Substitutions in a nanobody designed against a DUF4142 domain-containing protein

The target was a DUF4142 domain-containing protein from Verrucomicrobiota, possibly one domain of a longer chain: MKLTRLLPAALLALTPILATAANPAPASCCGQMPAGTMTCPAFAQKIAMVDLLEIQLGKVAQTNASLPATKKFGAYMVASHTEINARLAKVAAECGIPLPTQLDAPSQATLQKLSALKGPAFDKTYIPAMVAGHTQVLAMVKSFASTCPNPQMKKFAEKITPILAKHLSAAQKVQAQMQKDGLLP

The starting binder was a 124-residue nanobody (VHH): QVKLEESGGGSVQTGGSLRLTCAASGRTISTYDMGWFRQAPGKEREFVSGISWYLGDTGYADSVKGRFTISRDNAKNTVDLQMNSLKPEDTAIYYCAARKGGDWTRDEEEYSYWGQGTQVTVSS

Predicted structure:
Amino acid sequence: MKLTRLLPAALLALTPILATAANPAPASCCGQMPAGTMTCPAFAQKIAMVDLLEIQLGKVAQTNASLPATKKFGAYMVASHTEINARLAKVAAECGIPLPTQLDAPSQATLQKLSALKGPAFDKTYIPAMVAGHTQVLAMVKSFASTCPNPQMKKFAEKITPILAKHLSAAQKVQAQMQKDGLLP
Amino acid sequence: QVKLEESGGGSVQTGGSLRLTCAASGRTISTYDMGWFRQAPGKEREFVSGISWYLGDTGYADSVKGRFTISRDNAKNTVDLQMNSLKPEDTAIYYCAARKGGDWTRDEEEYSYWGQGTQVTVSS
């Protein structure tokens, strides 16, 4: 049975996640944040969700993609987001922020959609989604880094900014080659 | 388990060249970031050069830029350090290191596997 749901792609994971966590993180982590800014718990939980999804999608890409470049990009996502998530876990623990260990419903739906694709259909969906998702996450991380008063969380955000920029550049390079080869518009 | 073994060290005069090779065994290094570090007598170990597995991006300490070149050969499971225009201050034990990640780093603590080191001596 095909998954034809209208659920947003997980790489549009900048959609507001309903704060379903039972308790807010201790106030000492990001204390008082300017109005309208993302809190430290929300940021950490969002990055953890991105990491979980990117790792699982990257594993799927290694088996389901048709292009060697897409498979290699998937392996890169697994290695890099595993490292990002490990760094995040250290900072979150210092702040008493619980992190998700399983995909939320929208991310699970995205994983199921992409897992059902094989060959060129996988590449044509995965790579544009990687470009769009990393564009949005990179912007979010830069904005958070500029406003977060907590030194450890700010340092984490600043450290992953160039890493995510490299991810975006790598995805854009694969997308550009696919466009040149007539596989994408 | 990755096991690393350096070779190619030795004595050379100022201005000379050496090529160090790090041979890996136990696993392929095709998805490992690799680094060279060095330790002169009485000094802390310092970063020399690194190479990422994904894009092959390289990095160098300022003291060796333009003189040293890191390269990898995944088919031979090796990483090389070509060292040209050697100076007495390049005298050190040189170590190969590997990490599982997405990029090389200057931070030695981020490397999980290390070779035994090979001596490079540059005389006047």

Residues are numbered sequentially along each chain, not by an antibody scheme. All structures and outcomes here were computed, and real binding may differ.

The site lay on helices of the target, where Ala75 and Tyr76 offered a nonpolar surface among charged side chains. The binder's CDR2 loop covered this patch with Trp53 and Tyr54. Binder residues Asp57 (CDR2) and Asp103 (CDR3) formed salt bridges with target Lys166, while Arg99 (CDR3) paired with target Glu83. Each variant was compared with its parent sequence, the best design up to that point.

1. The first variant combined W53Y, R99K, D103E and E110Q. In the parent sequence, Trp53 lay against target Ala75 and Tyr76, Arg99 paired with Glu83 near Arg87, Asp103 paired with Lys166, and Glu110 of CDR3 sat near the similarly charged Glu83. The set was predicted to be strongly deleterious and was discarded. No reliable binding pose emerged. Although each substitution was conservative, the interface may have depended on the exact length or shape of one or more of these side chains.

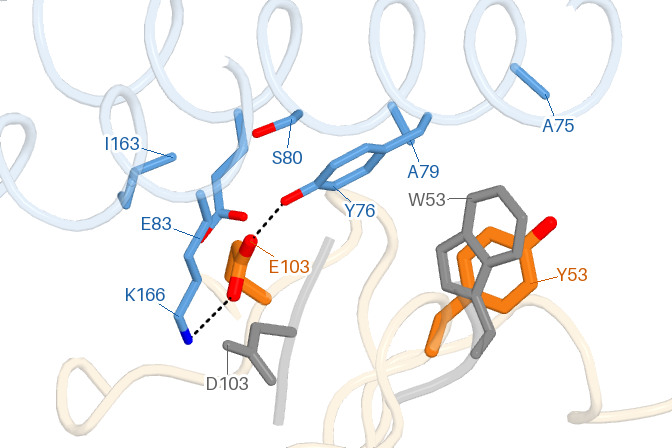
D103E and W53Y, with old side chains in gray, new ones in orange, and target residues, including Tyr76, Glu83 and Lys166, in blue. Each close-up shows one of several predicted models, with close polar atoms joined by dashes; the text goes by what most predictions agree on, which may be fewer bonds.

2. W53A, Y54F and E110D were made together. Trp53 had rested on target Ala75 and Tyr76, and Glu110 had lain near Glu83. Tyr54 had contacted target Lys72, Phe73, Tyr76 and Ala170, with a backbone hydrogen bond to Lys72. The variant was predicted to improve binding greatly and became the parent sequence. The binder shifted, so that Phe54 met Lys72, Ala75, Tyr76 and Ala79 while keeping the hydrogen bond. Ala53 made no lasting contact, but the binder's Leu55 settled against Tyr76. The shorter Asp110 formed salt bridges with target Arg87 and Lys159. Exchanging repulsion for attraction probably contributed, though no substitution was tested alone.

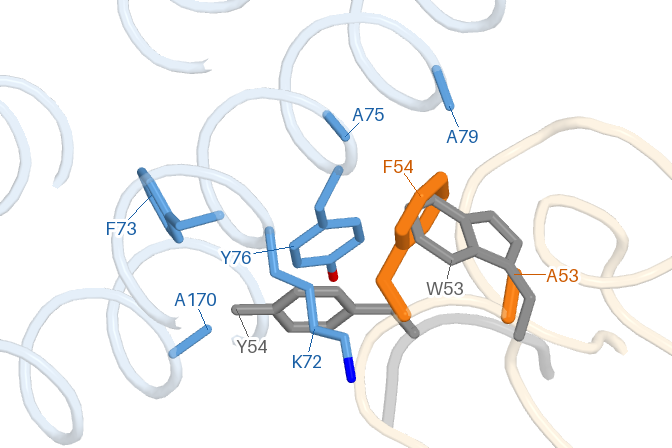
Y54F and W53A, shown with target Lys72, Phe73, Ala75, Tyr76, Ala79 and Ala170.

3. G101L added a branched side chain in CDR3, where glycine had only grazed target Ala79, Ser80 and Glu83. It was expected to hurt severely and was not kept. The binder could no longer be placed with confidence. Leucine may have lacked room beside the helix, or the loop may have needed the backbone angles that glycine permits.

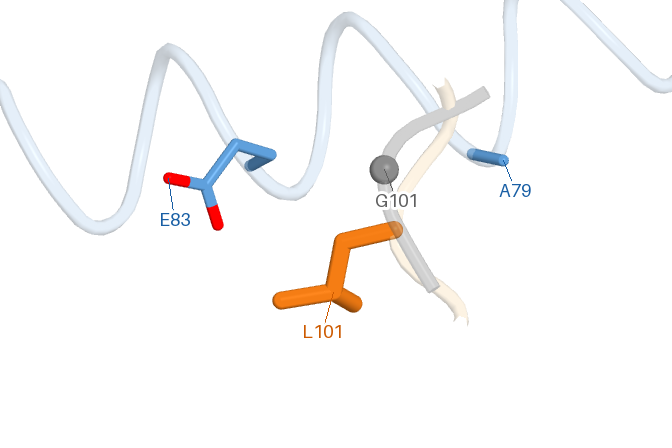
G101L, shown with target Ala79 and Glu83.

4. F54I replaced the CDR2 ring that lay against target Lys72, Ala75, Tyr76 and Ala79. This substitution was predicted to be beneficial and was carried forward. Ile54 contacted only Ala75 and Tyr76, and the backbone hydrogen bond to Lys72 was gone. The contacts alone did not explain the gain, although a compact aliphatic group may have fitted the nonpolar patch more comfortably.

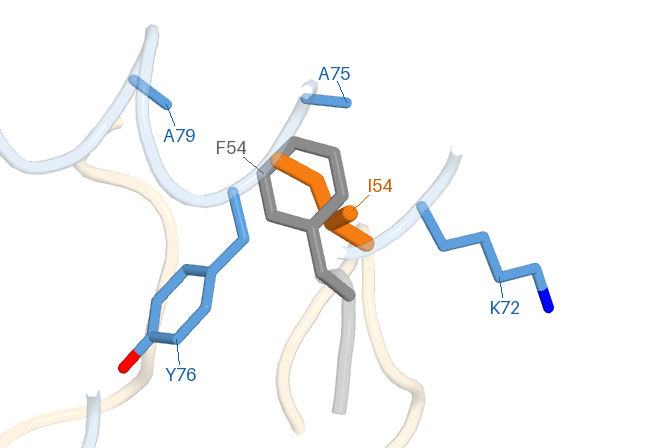
F54I, shown with target Lys72, Ala75, Tyr76 and Ala79.

5. A53W returned tryptophan to a CDR2 position where alanine had no persistent contact with the target. The change was predicted to impair binding, so the parent sequence kept alanine. Tryptophan found no steady partner either, although the binder's Asp103 now leaned on target Tyr76. These contacts gave no clear reason for the loss.

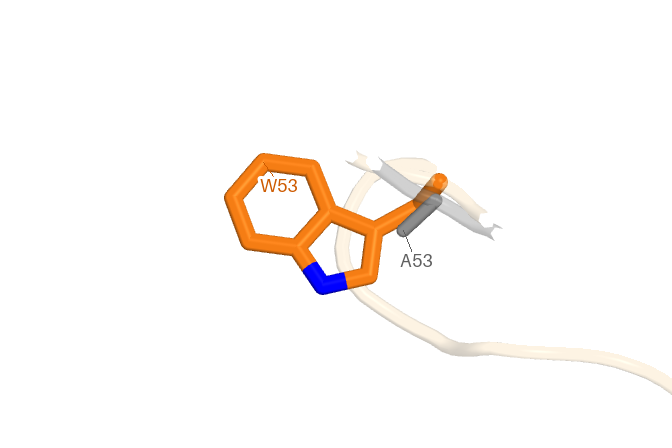
A53W, with no target residue near enough to be drawn.

6. The next variant carried I54K, G101E, D103I and D110A. Ile54 had covered target Ala75 and Tyr76, and Gly101 had skimmed Ala79, Ser80 and Glu83. Asp103 had paired with target Lys166, and Asp110 with Arg87 and Lys159. The combination was predicted to be highly deleterious and was dropped. No dependable complex was obtained. Plausible causes included the removal of salt-bridging carboxylates, a charge placed on the nonpolar patch, and a new acid beside Glu83.

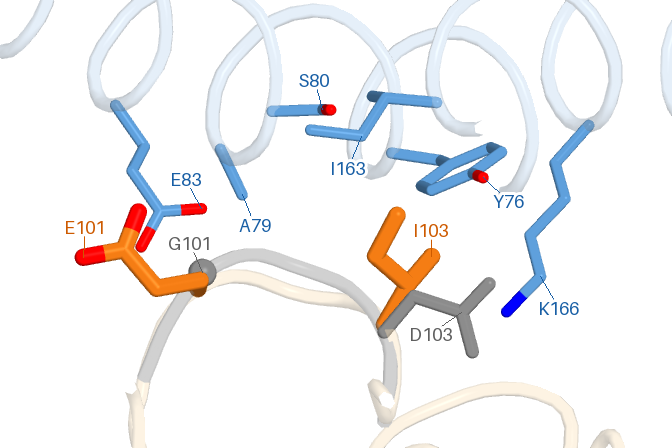
D103I and G101E laid onto the parent's pose, with target residues including Tyr76, Glu83 and Lys166.

7. T31D in CDR1 was combined with R99E, D103I and W104F in CDR3. Thr31 had no stable contact, Arg99 and Asp103 had paired with target Glu83 and Lys166 respectively, and Trp104 had brushed Lys166. Together they were expected to hurt badly, and the parent sequence stood. The pose was left uncertain. Reversing the charge at position 99 could have turned attraction to Glu83 into repulsion, but its effect could not be separated from the others.

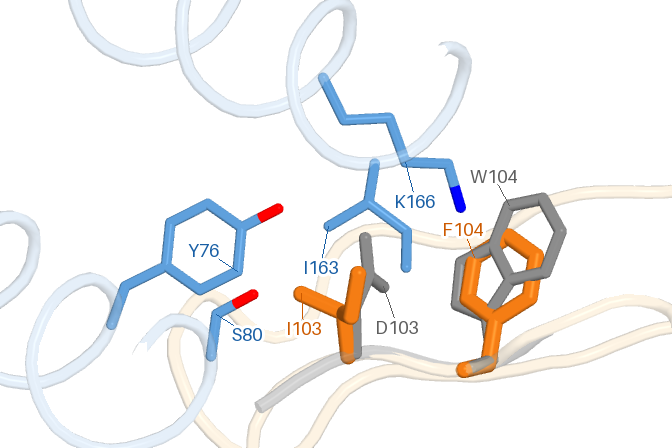
D103I and W104F laid onto the parent's pose, with target Tyr76, Ser80, Ile163 and Lys166.

8. D107S put a small hydroxyl side chain in place of a CDR3 aspartate that formed a salt bridge with target Lys159. It was predicted to be deleterious and was not retained. Ser107 still reached Lys159 through a hydrogen bond, which suggested that a neutral partner could not fully replace the charge pair.

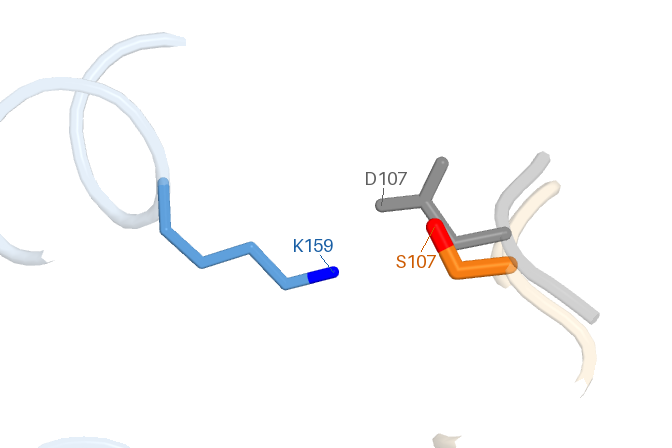
D107S, shown with target Lys159.

9. D107Q exchanged the same partner of target Lys159 for a longer amide. This was predicted to impair binding, and Asp107 stayed. Gln107 made only glancing contact with the lysine. Since both a short and a long polar replacement fell behind, the negative charge was probably what mattered.

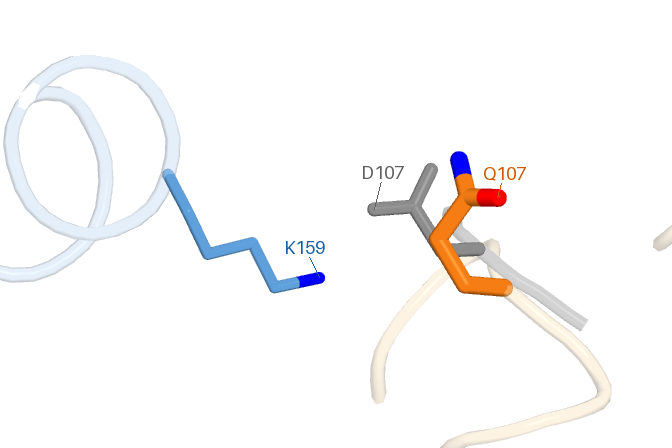
D107Q, shown with target Lys159.

10. D33N, S52N, A53W and W104V spanned all three CDR loops. Asp33, Ser52 and Ala53 had made no consistent target contact, and Trp104 had only brushed target Lys166. The variant was expected to help and became the parent sequence. Asn52 lightly touched target Tyr76 and Lys166, while the other new residues had no steady partners. The binder's unchanged Asp103 gave up its salt bridge with Lys166, lay against Tyr76 and hydrogen-bonded to target Ser80, though it also came near the negative Glu83. The benefit may therefore have arisen indirectly, through loop rearrangement. A53W had been unfavorable alone, so its companions apparently either outweighed or altered its effect.

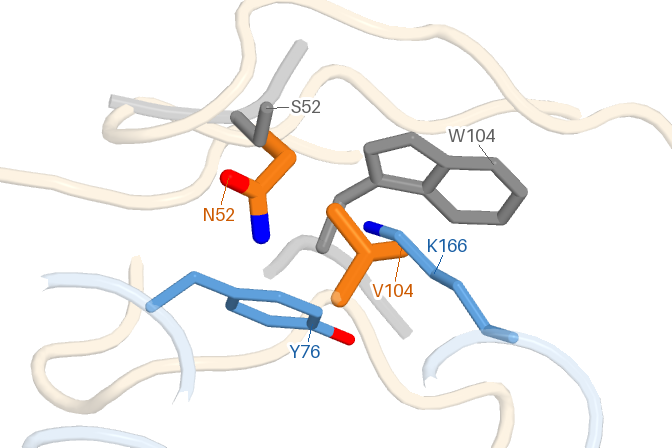
S52N and W104V, shown with target Tyr76 and Lys166.

11. N52D, D57I, D103I and V104F followed. Asn52 had grazed target Tyr76 and Lys166, Asp57 had paired with Lys166, and Val104 had no regular partner. Asp103 had hydrogen-bonded to target Tyr76 and Ser80 and rested against Tyr76 and Ile163. The set was predicted to impair binding greatly and was rejected. Asp52 now lay against Tyr76, Ile57 against Tyr76 and Lys166, and Ile103 against Tyr76, Ala79, Ser80 and Glu83, while Phe104 stayed unengaged. The binder's Thr58 gained a backbone hydrogen bond to Lys166, but its Asp110 lost the salt bridge to Lys159 and approached Glu83. The added packing apparently did not repay the lost polar interactions.

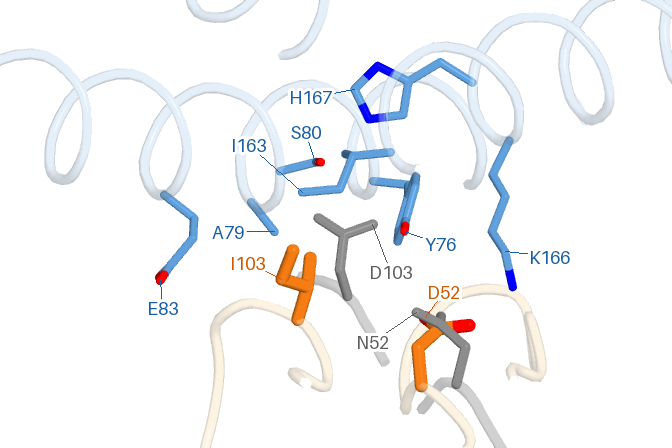
D103I and N52D, shown with target residues including Tyr76, Ser80, Glu83 and Lys166.

12. Another variant joined I54R, G101D, D103I and D107S. Ile54 had lain on target Ala75 and Tyr76, Gly101 had just reached Glu83, Asp103 had hydrogen-bonded to Tyr76 and Ser80, and Asp107 had paired with Lys159. These substitutions were predicted to be severely deleterious, and none was kept. No convincing pose was found. D107S had already been unfavorable alone, and giving position 101 a side chain may have added to the cost.

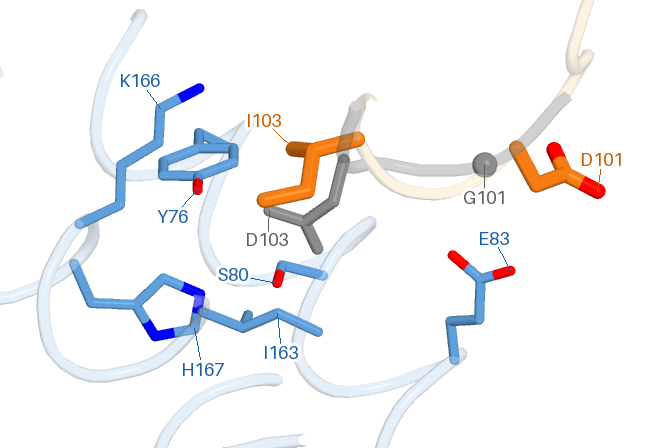
D103I and G101D laid onto the parent's pose, with target residues including Tyr76, Ser80 and Glu83.

13. L55Y, R99P and D107S altered binder residues that had, respectively, rested on target Lys72 and Tyr76, paired with Glu83, and paired with Lys159. The variant was expected to hurt greatly and was set aside. Its placement was too uncertain to assign contacts. It lacked charged partners for Glu83 and Lys159 at the altered positions, and proline, which restricts the backbone, may also have distorted CDR3.

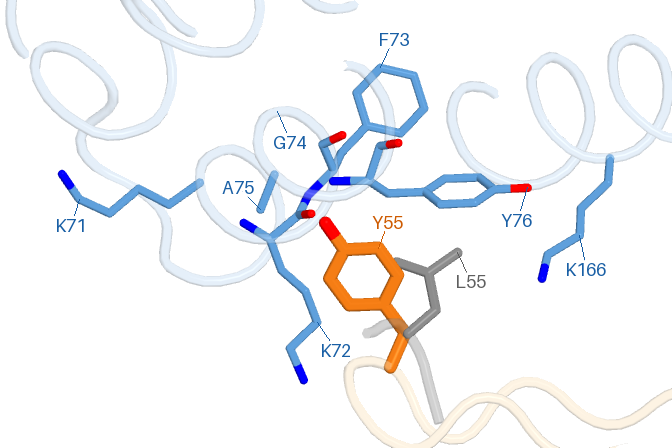
L55Y laid onto the parent's pose, with target residues including Lys72, Ala75 and Tyr76.

14. G102F, D103F and S112D all fell in CDR3. Gly102 had skimmed target Tyr76, Ala79, Ser80 and Glu83, Asp103 had hydrogen-bonded to Tyr76 and Ser80, and Ser112 had no lasting contact. The changes were predicted to impair binding sharply, leaving the parent sequence in place. No well-defined complex resulted. Adjacent phenyl rings were perhaps too bulky for a stretch of loop running so near the helix.

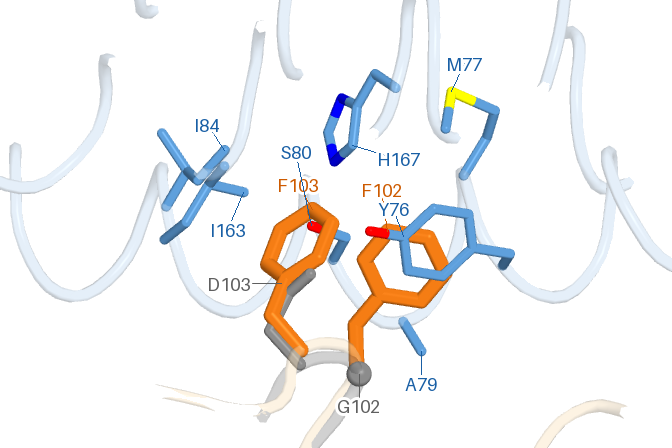
D103F and G102F laid onto the parent's pose, with target residues including Tyr76, Ala79, Ser80 and Ile163.

15. N52E, I54Q and D103Y were introduced together. Asn52 had lightly met target Tyr76 and Lys166, Ile54 had covered Ala75 and Tyr76, and Asp103 had engaged Tyr76, Ser80 and Ile163. The variant was predicted to be strongly deleterious and was not adopted. It gave no trustworthy pose. A polar amide on the nonpolar patch and a large ring in place of aspartate were both possible causes.

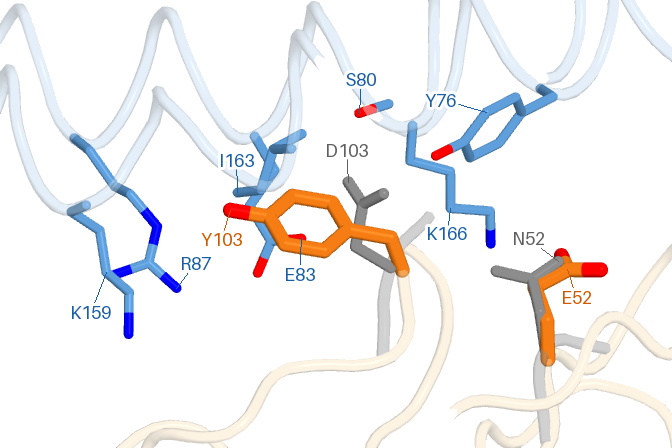
D103Y and N52E laid onto the parent's pose, with target residues including Tyr76, Ser80, Ile163 and Lys166.

The best design overall was variant 10, which differed from the start by D33N, S52N, Y54I, W104V and E110D. Together these were predicted to improve binding greatly, and the interface was modelled with confidence. Its sequence was: QVKLEESGGGSVQTGGSLRLTCAASGRTISTYNMGWFRQAPGKEREFVSGINWILGDTGYADSVKGRFTISRDNAKNTVDLQMNSLKPEDTAIYYCAARKGGDVTRDEEDYSYWGQGTQVTVSS

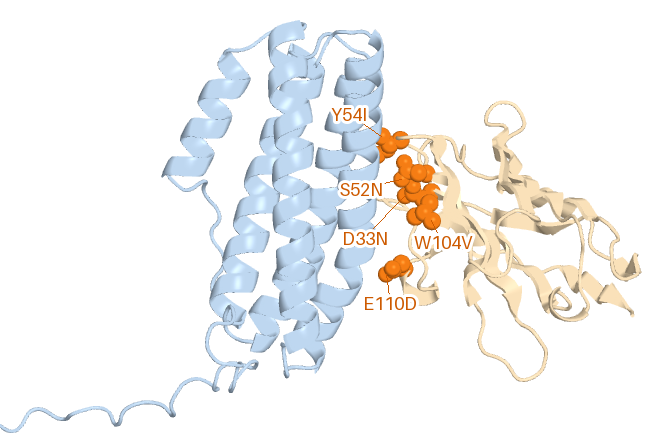
The final complex, with the target in pale blue, the binder in pale orange, and side chains that differ from the start as orange spheres.

The predictions favored a binder that covered a small nonpolar patch and matched the charges around it. In CDR2, this meant aliphatic side chains of moderate size, with Ile54 on target Ala75 and Tyr76 and Leu55 on Lys72 and Tyr76. Around them, the binder's Asp57 paired with target Lys166, Arg99 with Glu83, Asp107 with Lys159, and Asp110 with Arg87 and Lys159. The case for charge was firmest at position 107, where it was tested in isolation. The binder's Asp103 supplied a short polar side chain and hydrogen bonds to target Tyr76 and Ser80.

The predictions argued against neutralizing Asp107 or replacing Gly101 with a larger residue. Every variant that replaced Arg99 or Asp103, or put a charged or amide side chain at position 54, also fared much worse, although each carried other substitutions. Trading the binder's interface carboxylates for hydrophobic bulk was never favored in the combinations tried.